# Fitting a nanobody to a DUF2258 domain-containing protein

The site on this DUF2258 domain-containing protein mixes hydrophobic side chains with amides, backbone groups and charges of both signs, spread over helices, strands and loops. Covering hydrophobic surface is generally favorable, but polar groups that lose their water need new partners. A binder has to balance the two.

Every structure and binding effect here is computed by a predictive model, not measured.

Target sequence: MPKEDETRDLERAEEYEQTIARATAIGKNKMELSTGLIIAARYADKLRRVALVAFSKMVPKDIIIRDISELNKQLYDVIVNQMKIDKLDVIRILVDAEYDEQNQKLVFSNVRIIRYLTEEQCSKKYEEVNKQLEEYKKKYEELSRQVEEFKEKIRQVEEALKALT

Starting nanobody: QVQLQESGGGLVQAGGSLRLSCAASGSTDGINAMGWYRQAPGKQRELVAVIELLNKNYADSVKGRFTISRDNAKNTVYLQMDSLRPEDTAVYYCNAEQQDFIPRDYWGQGTQVTVSS

Predicted structure:
Amino acid sequence: MPKEDETRDLERAEEYEQTIARATAIGKNKMELSTGLIIAARYADKLRRVALVAFSKMVPKDIIIRDISELNKQLYDVIVNQMKIDKLDVIRILVDAEYDEQNQKLVFSNVRIIRYLTEEQCSKKYEEVNKQLEEYKKKYEELSRQVEEFKEKIRQVEEALKALT
Amino acid sequence: QVQLQESGGGLVQAGGSLRLSCAASGSTDGINAMGWYRQAPGKQRELVAVIELLNKNYADSVKGRFTISRDNAKNTVYLQMDSLRPEDTAVYYCNAEQQDFIPRDYWGQGTQVTVSS
């Protein structure tokens, strides 16, 4: 079998794993938390459940709930006010979480929020880009006409000067 | 389509503080990251601080002295610069990265920060 088939199968397996919720160990007391693909309105419940599954055996549940609730409050501002994601949009959130035993808290870092567009949403953005392209084409054509008019005026002046000699 | 307006630069004595502001206007949807770069005379432009979503990153030379923050309601990023040193003297540029169908980068005109000894 060609090596290209093996590469394609490996790539498809990676895509599949990105769609599911998971917690992956990335160090001592450190986990990468992923919601998988979710409707944006469900992100807070999903992150809480993933965090509880990931940390319940090493972190008291009240600490997990407290600290994920604070993260979810901060994420709400980013999702709603900064990124302006609609509640029915499909997203995936990844975050690294590490238990700081000395301070008895979860520390979050490396927040990633991936937004997925429907075919309709992609078509609308494509139409917007095409409109901008057509506007630039019109401006370019008009400038080109102006340049040609200026060149013709220069040629007319040159011819008039020749006639004097 | 996005305009960045810096303010807050100036002359300050070593050990002093300044707060830079950069307000984004225009088509600001999809700006995921905003930050500050600086360029001293004869040197290349270097990253100072960036905030992307909730993630903050600083150049090693400014960690513990500078703090980046963002007000999403105002589309404004701030750089609080404390314990300033003469080597912090540079033109500071605001940068915004817009994640749209076509990714775009925007830069401000720059604001001068001069730290005297």

Numbering runs sequentially along each chain, without an antibody scheme. Initially, the binder's CDR1 loop meets target Gln82 and Lys84, CDR2 lies against a patch including target Val78, Met83 and Val111, and CDR3 reaches the helix bearing target Lys125. Each mutant is built from the best design so far and compared with it.

## 1. L53A + D100Q

Q: How does L53A + D100Q change affinity for the target?

A: It is predicted to lower it, so the starting design stays. Binder Leu53 rests against target Val78, Met83 and Ile113, while binder Asp100 forms a salt bridge with target Lys125. The mutant cannot be placed reliably. Alanine offers less hydrophobic surface and glutamine has no charge, so either loss could matter.

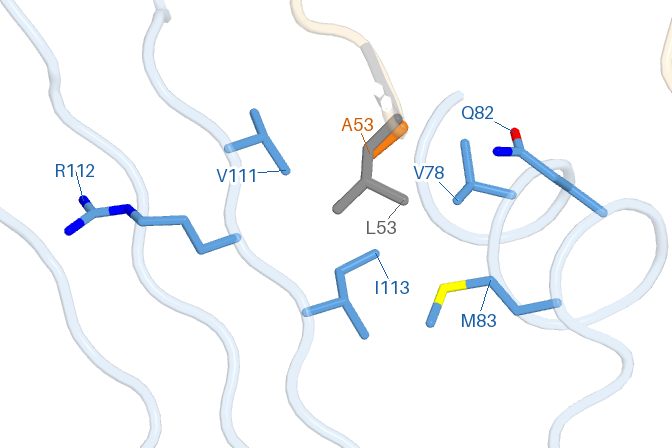
L53A beside target Val78, Met83 and Ile113, with the old side chain gray, the new one orange and target residues blue. These views use one predicted model apiece and draw its polar contacts as dashes; the text follows the consensus of the predictions, so the two can differ.

## 2. L53I + L54W

Q: After L53I + L54W, how well does this binder bind?

A: Far less well, by prediction, and both substitutions are dropped. Binder Leu54 nestles among target Gln74, Leu75, Val78 and Val111, next to the patch under Leu53. No dependable arrangement emerges for the mutant. Tryptophan may be too bulky, or isoleucine's branch near the backbone may fit poorly.

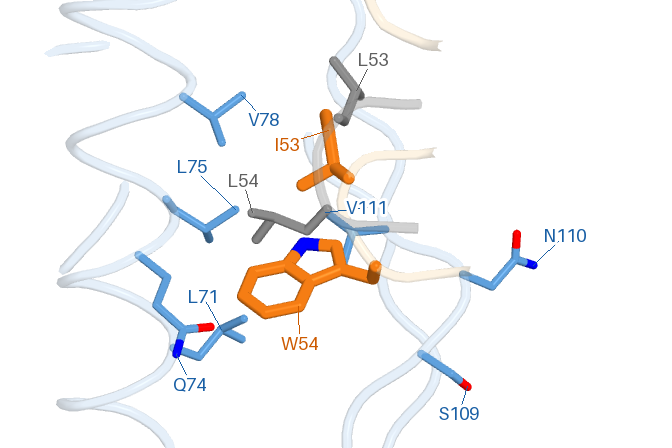
L53I + L54W near target Gln74, Leu75, Val78 and Val111.

## 3. D29R + Q99E

Q: Can D29R + Q99E be regarded as beneficial for engaging the target?

A: Yes, it is predicted to help, and it becomes the best design so far. In CDR1, Asp29 forms a salt bridge with target Lys84. Arg29 instead lies along that lysine and hydrogen-bonds to its backbone, despite the nearby positive charges of target Arg115 and Lys125. Binder Leu53 also gains contact with target Val111.

CDR3 position 99 has no lasting contact before or after. Arginine's reach is therefore a plausible explanation, although the pair does not isolate it.

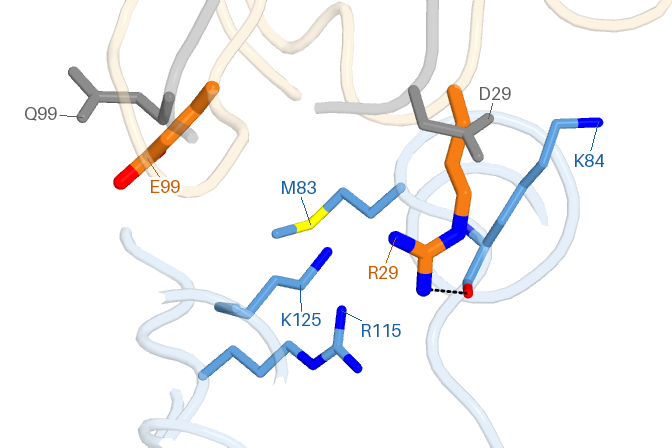
D29R + Q99E with target Lys84, Arg115 and Lys125.

## 4. N32Q

Q: What happens to binding in the N32Q mutant?

A: Predicted binding stays about level, so Asn32 remains. Either CDR1 residue touches target Met83 and hydrogen-bonds through its own backbone to target Gln82, a bond that needs no particular side chain. Binder Ile31 and Arg70 gain hydrogen bonds to that glutamine without evident benefit.

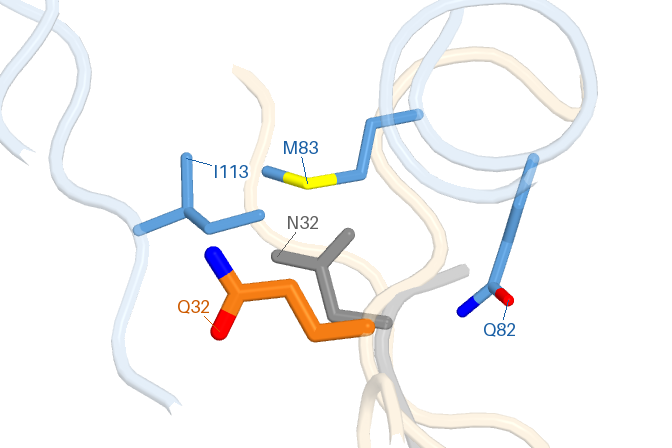
N32Q beside target Gln82, Met83 and Ile113.

## 5. I31L + F101E

Q: Does I31L + F101E retain less affinity than the best design so far?

A: Yes, far less is predicted, and it is set aside. Binder Ile31 only grazes target Gln82, whereas Phe101 in CDR3 lies against target Lys125, Tyr126 and Val129. The mutant's placement is uncertain. Putting a carboxylate on this largely nonpolar surface is plausibly costly, though I31L may contribute.

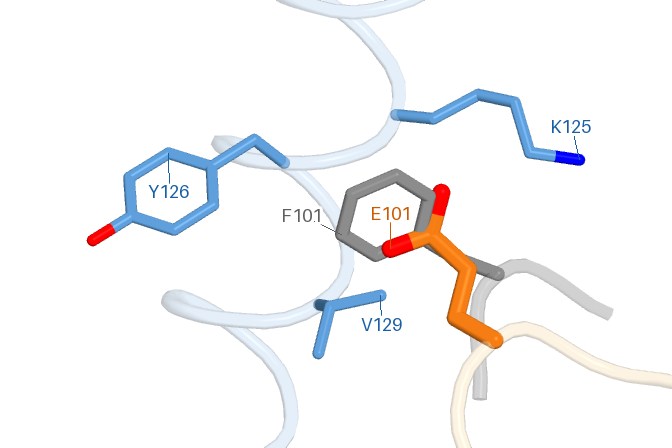
F101E beside target Lys125, Tyr126 and Val129.

## 6. L54Y + N55W

Q: How does L54Y + N55W change affinity?

A: Computed affinity falls sharply, and neither substitution is kept. Binder Asn55 hydrogen-bonds to the backbone of target Asn110 and Val111, beside the hydrophobic patch that holds Leu54. The model finds no convincing complex with the aromatic replacements. They may crowd CDR2, and tryptophan cannot reproduce an amide's bonding pattern.

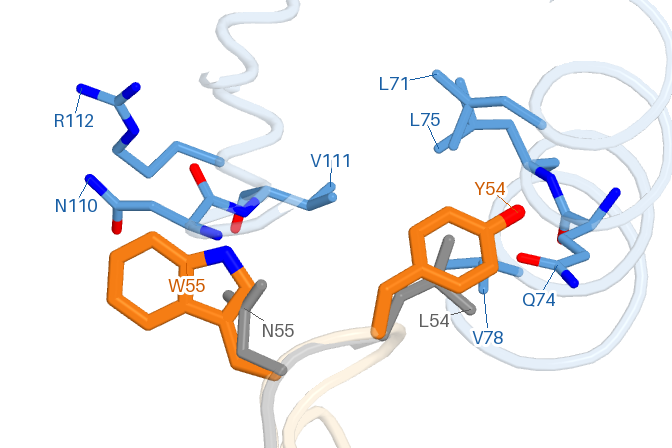
L54Y + N55W laid onto the earlier design's pose, near target Leu75, Val78, Asn110 and Val111.

## 7. N32T

Q: After N32T, how well does the nanobody bind?

A: About as well as before, the model suggests, so Asn32 stays. Binder Thr32 still touches target Met83 but lacks the backbone hydrogen bond to target Gln82. That bond therefore seems dispensable in this setting.

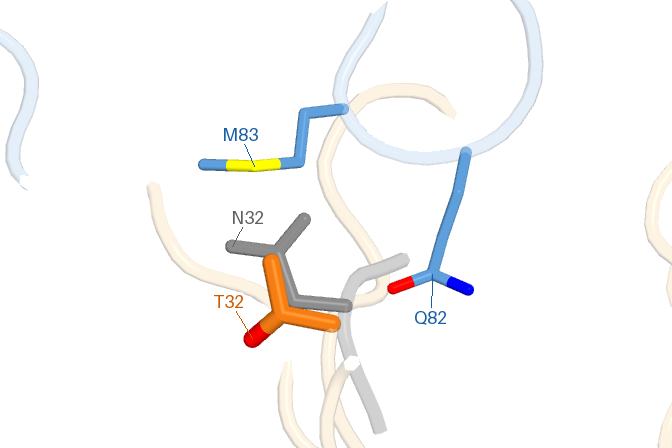
N32T beside target Gln82 and Met83.

## 8. D100Y + I102N

Q: Is D100Y + I102N beneficial for engaging the target?

A: No, it is predicted to be strongly detrimental and is discarded. In CDR3, Asp100 pairs with target Lys125, and Ile102 touches target Val129. The mutant has no trustworthy bound structure. It gives up both a complementary charge and a hydrophobic side chain, and their costs cannot be separated.

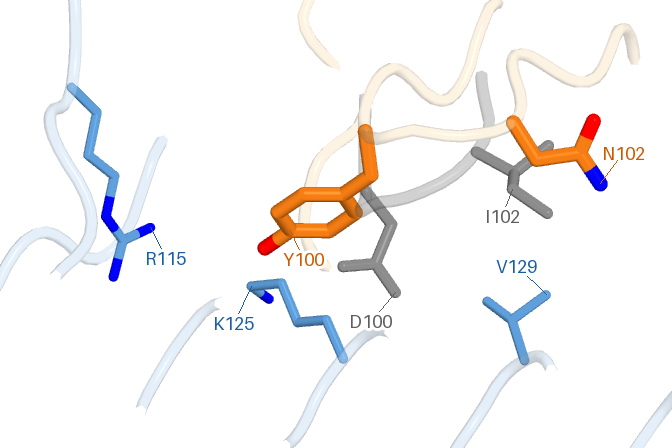
D100Y + I102N with target Arg115, Lys125 and Val129.

## 9. N55A + I102Y

Q: What happens to binding with N55A + I102Y?

A: It is expected to drop steeply, so the design is unchanged. The new contacts cannot be read with confidence, but binder Ala55 lacks the amide that bonds to the backbone of target Asn110 and Val111. Tyrosine may also fit less well than binder Ile102 against target Val129.

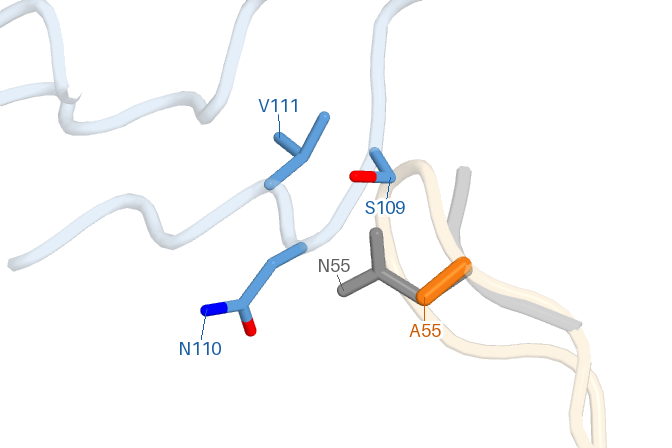
N55A laid onto the earlier design's pose, beside target Ser109, Asn110 and Val111.

## 10. R104K

Q: Does R104K retain less affinity than the best design so far?

A: No, modelled affinity is about the same, and Arg104 stays. This CDR3 arginine hydrogen-bonds to target Gln132, while lysine keeps the charge but finds no steady partner. The bond appears to contribute little.

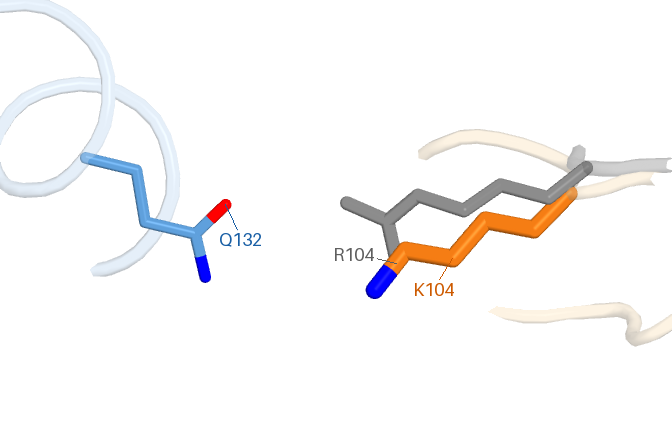
R104K with target Gln132.

## 11. N55W + F101W

Q: How does N55W + F101W affect affinity?

A: It greatly lowers predicted affinity and is not carried forward. Binder Asn55 bonds to the target backbone at Asn110 and Val111, and Phe101 rests on the target helix at Lys125, Tyr126 and Val129. With tryptophans, no clear binding mode emerges. Losing the amide is a plausible cause, leaving the effect of the larger ring at 101 unknown.

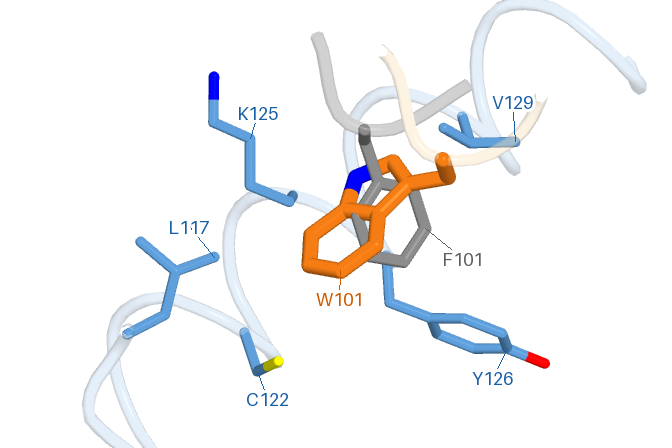
F101W laid onto the earlier design's pose, near target Lys125, Tyr126 and Val129.

## 12. N55S + D100Y

Q: After N55S + D100Y, how well does this binder bind?

A: Much less well in the prediction, so both are dropped. The mutant's position on the target is unresolved. Serine can hydrogen-bond but may be too short to reach the backbone of target Asn110 and Val111, while tyrosine cannot replace the salt bridge from binder Asp100 to target Lys125.

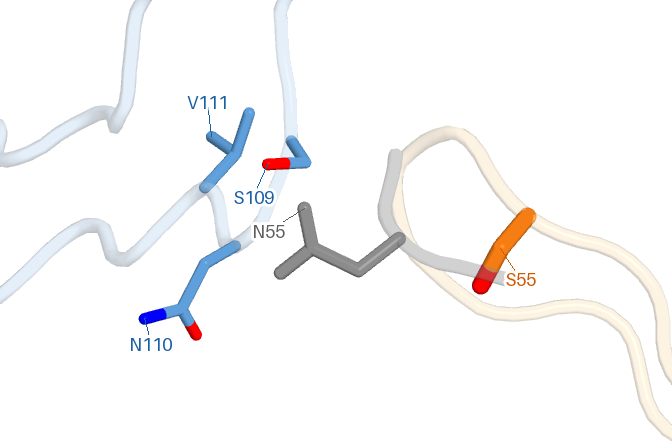
N55S beside target Ser109, Asn110 and Val111.

## 13. L53F

Q: Can L53F be regarded as beneficial?

A: Yes, the predicted gain is large, and this is now the best design so far. Binder Phe53 keeps leucine's contacts with target Met83, Val111, Arg112 and Ile113, while giving up Val78. Elsewhere, binder Arg29 gains a salt bridge with target Asp86, and the Ile31 backbone and framework Arg70 hydrogen-bond to target Gln82.

The broad, flat ring may cover this mostly hydrophobic patch better and settle the neighboring loop. Here a single substitution earns the credit.

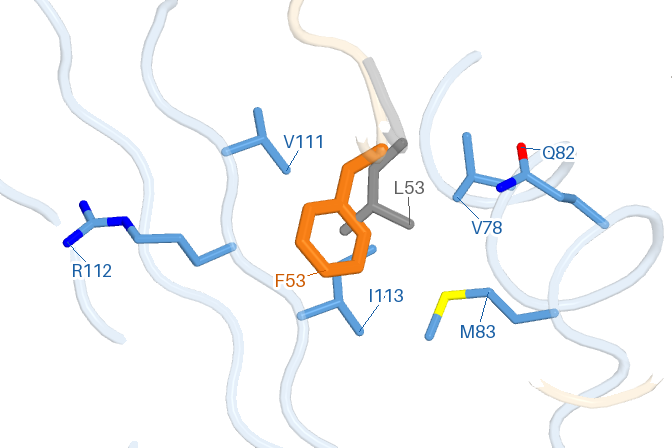
L53F among target Val78, Met83, Val111, Arg112 and Ile113.

## 14. L54M + F101L

Q: What happens to binding in the L54M + F101L mutant?

A: Predicted binding goes down, and neither is kept. Binder Met54 reaches target Leu71 but loses Val78. Where binder Phe101 touches target Cys122, Lys125, Tyr126 and Val129, leucine keeps only Lys125. Binder Asp100 also loses its backbone hydrogen bond to target Arg115. Reduced helix coverage or methionine's flexibility could explain the decline.

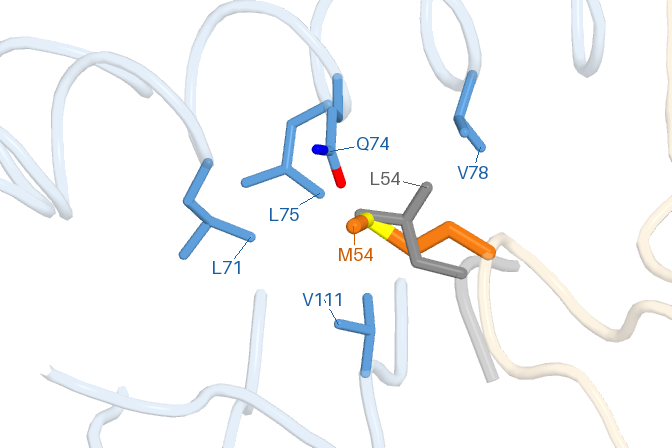
L54M among target Leu71, Gln74, Leu75, Val78 and Val111.

## 15. N32Q + D105S

Q: Does N32Q + D105S retain less affinity than the best design so far?

A: No, it is predicted to hold more, and both are carried forward. Binder Gln32 touches target Met83, while the backbone hydrogen bonds from binder positions 31 and 32 to target Gln82 disappear. CDR3 position 105 has no persistent contact either way.

The contacts do not readily explain the gain. N32Q alone is neutral in mutant 4, so D105S, the presence of Phe53 or their combination may matter.

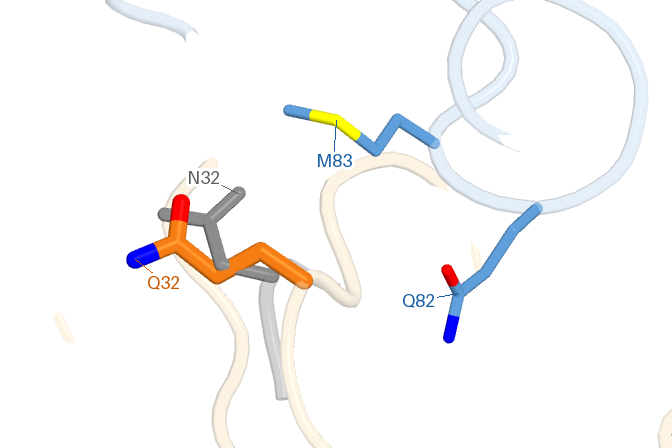
N32Q beside target Gln82 and Met83.

## 16. R29S + I31L

Q: How does R29S + I31L change affinity?

A: It is expected to lower it greatly, and the pair is rejected. By now, binder Arg29 forms salt bridges with target Asp86 and Asp89 and bonds to the backbone of target Lys84. Serine merely touches that lysine. Binder Leu31 and Gln32 gain backbone bonds to target Gln82, but binder Gln32, Asp100 and Phe101 respectively lose contact with target Met83, a backbone bond to Arg115 and contact with Leu117. Losing the arginine's network is a likely cause, though I31L is not excluded.

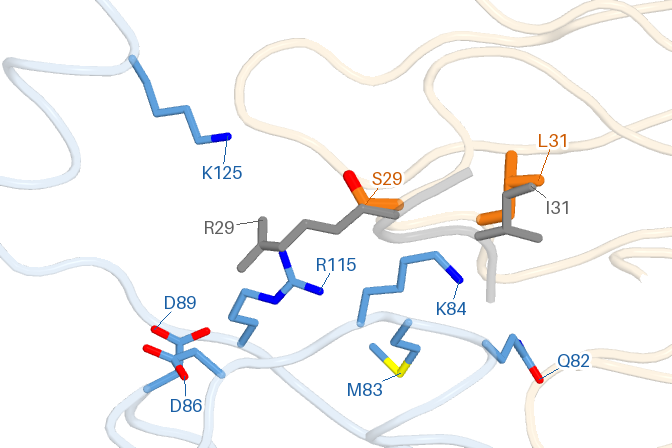
R29S + I31L near target Gln82, Lys84, Asp86 and Asp89.

## 17. N55F

Q: After N55F, how well does the nanobody bind?

A: Far less well, according to the model, so Asn55 stays. No reliable complex is obtained. Phenylalanine's side chain cannot hydrogen-bond to the backbone of target Asn110 and Val111, and it adds bulk. This lone substitution supports the suspicion from mutants 6, 9, 11 and 12 that the small amide matters.

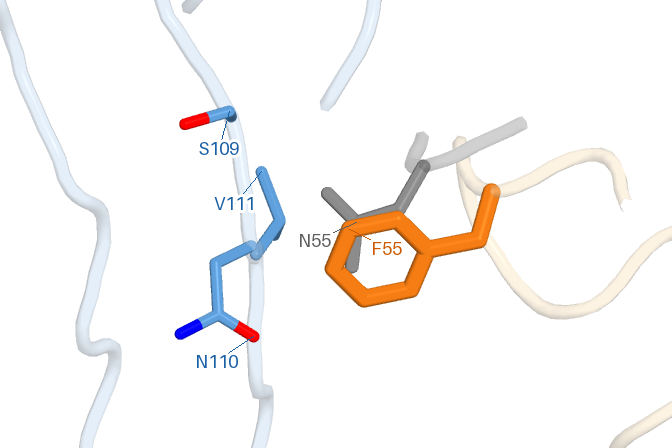
N55F beside target Ser109, Asn110 and Val111.

## 18. R29D + E99Q

Q: Is R29D + E99Q beneficial for engaging the target?

A: No, restoring these starting residues is predicted to be highly detrimental, so Arg29 and Glu99 stay. Binder Asp29 only touches target Lys84, and its charge may be repelled by target Asp86 and Asp89. Binder Gln32 loses target Met83, and binder Asp100 loses its backbone bond to target Arg115. Binder Gln99 gains hydrogen bonds to the backbone of target Ile113 and Arg115, but these and other new contacts apparently fail to compensate.

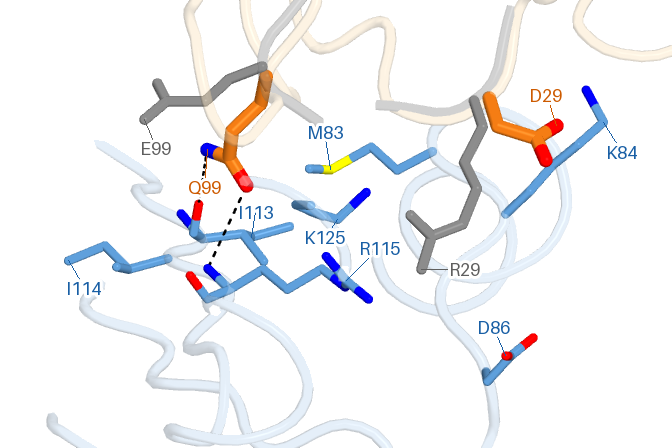
R29D + E99Q with target Lys84, Asp86, Ile113 and Arg115.

## What the predictions favor

The best design overall is mutant 15, carrying D29R + N32Q + L53F + Q99E + D105S. Its interface is modelled with confidence, and its predicted binding is far better than that of the starting design.

Final sequence: QVQLQESGGGLVQAGGSLRLSCAASGSTRGIQAMGWYRQAPGKQRELVAVIEFLNKNYADSVKGRFTISRDNAKNTVYLQMDSLRPEDTAVYYCNAEQEDFIPRSYWGQGTQVTVSS

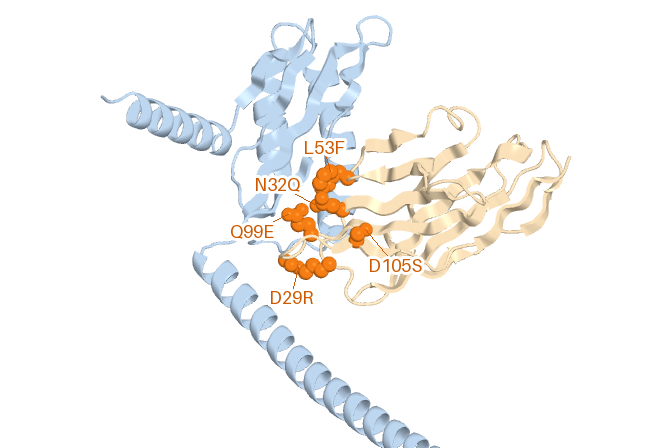
The whole final complex, with the target pale blue, the binder pale orange and side chains that differ from the start as orange spheres.

In CDR2, the predictions favor phenylalanine at 53 against target Met83, Val111 and Ile113, leucine at 54 against target Leu75 and Val78, and asparagine at 55 to bond with the target backbone. The evidence is most direct at 53 and 55, where single substitutions have large effects.

Paired substitutions suggest a long, positive arginine at binder position 29 for target Asp86 and Asp89, aspartate at 100 for target Arg115 and Lys125, and phenylalanine at 101 against target Leu117 and Lys125. Framework Arg70 and Asn72 add hydrogen bonds to target Gln82 and Asp77, though their importance is untested. Binder positions 32 and 104 tolerate the modest changes tried.

The predictions argue against replacing binder Asn55. More tentatively, they disfavor shrinking position 53, putting large aromatics at 54, or giving up the positive charge at 29, the negative charge at 100 or the ring at 101.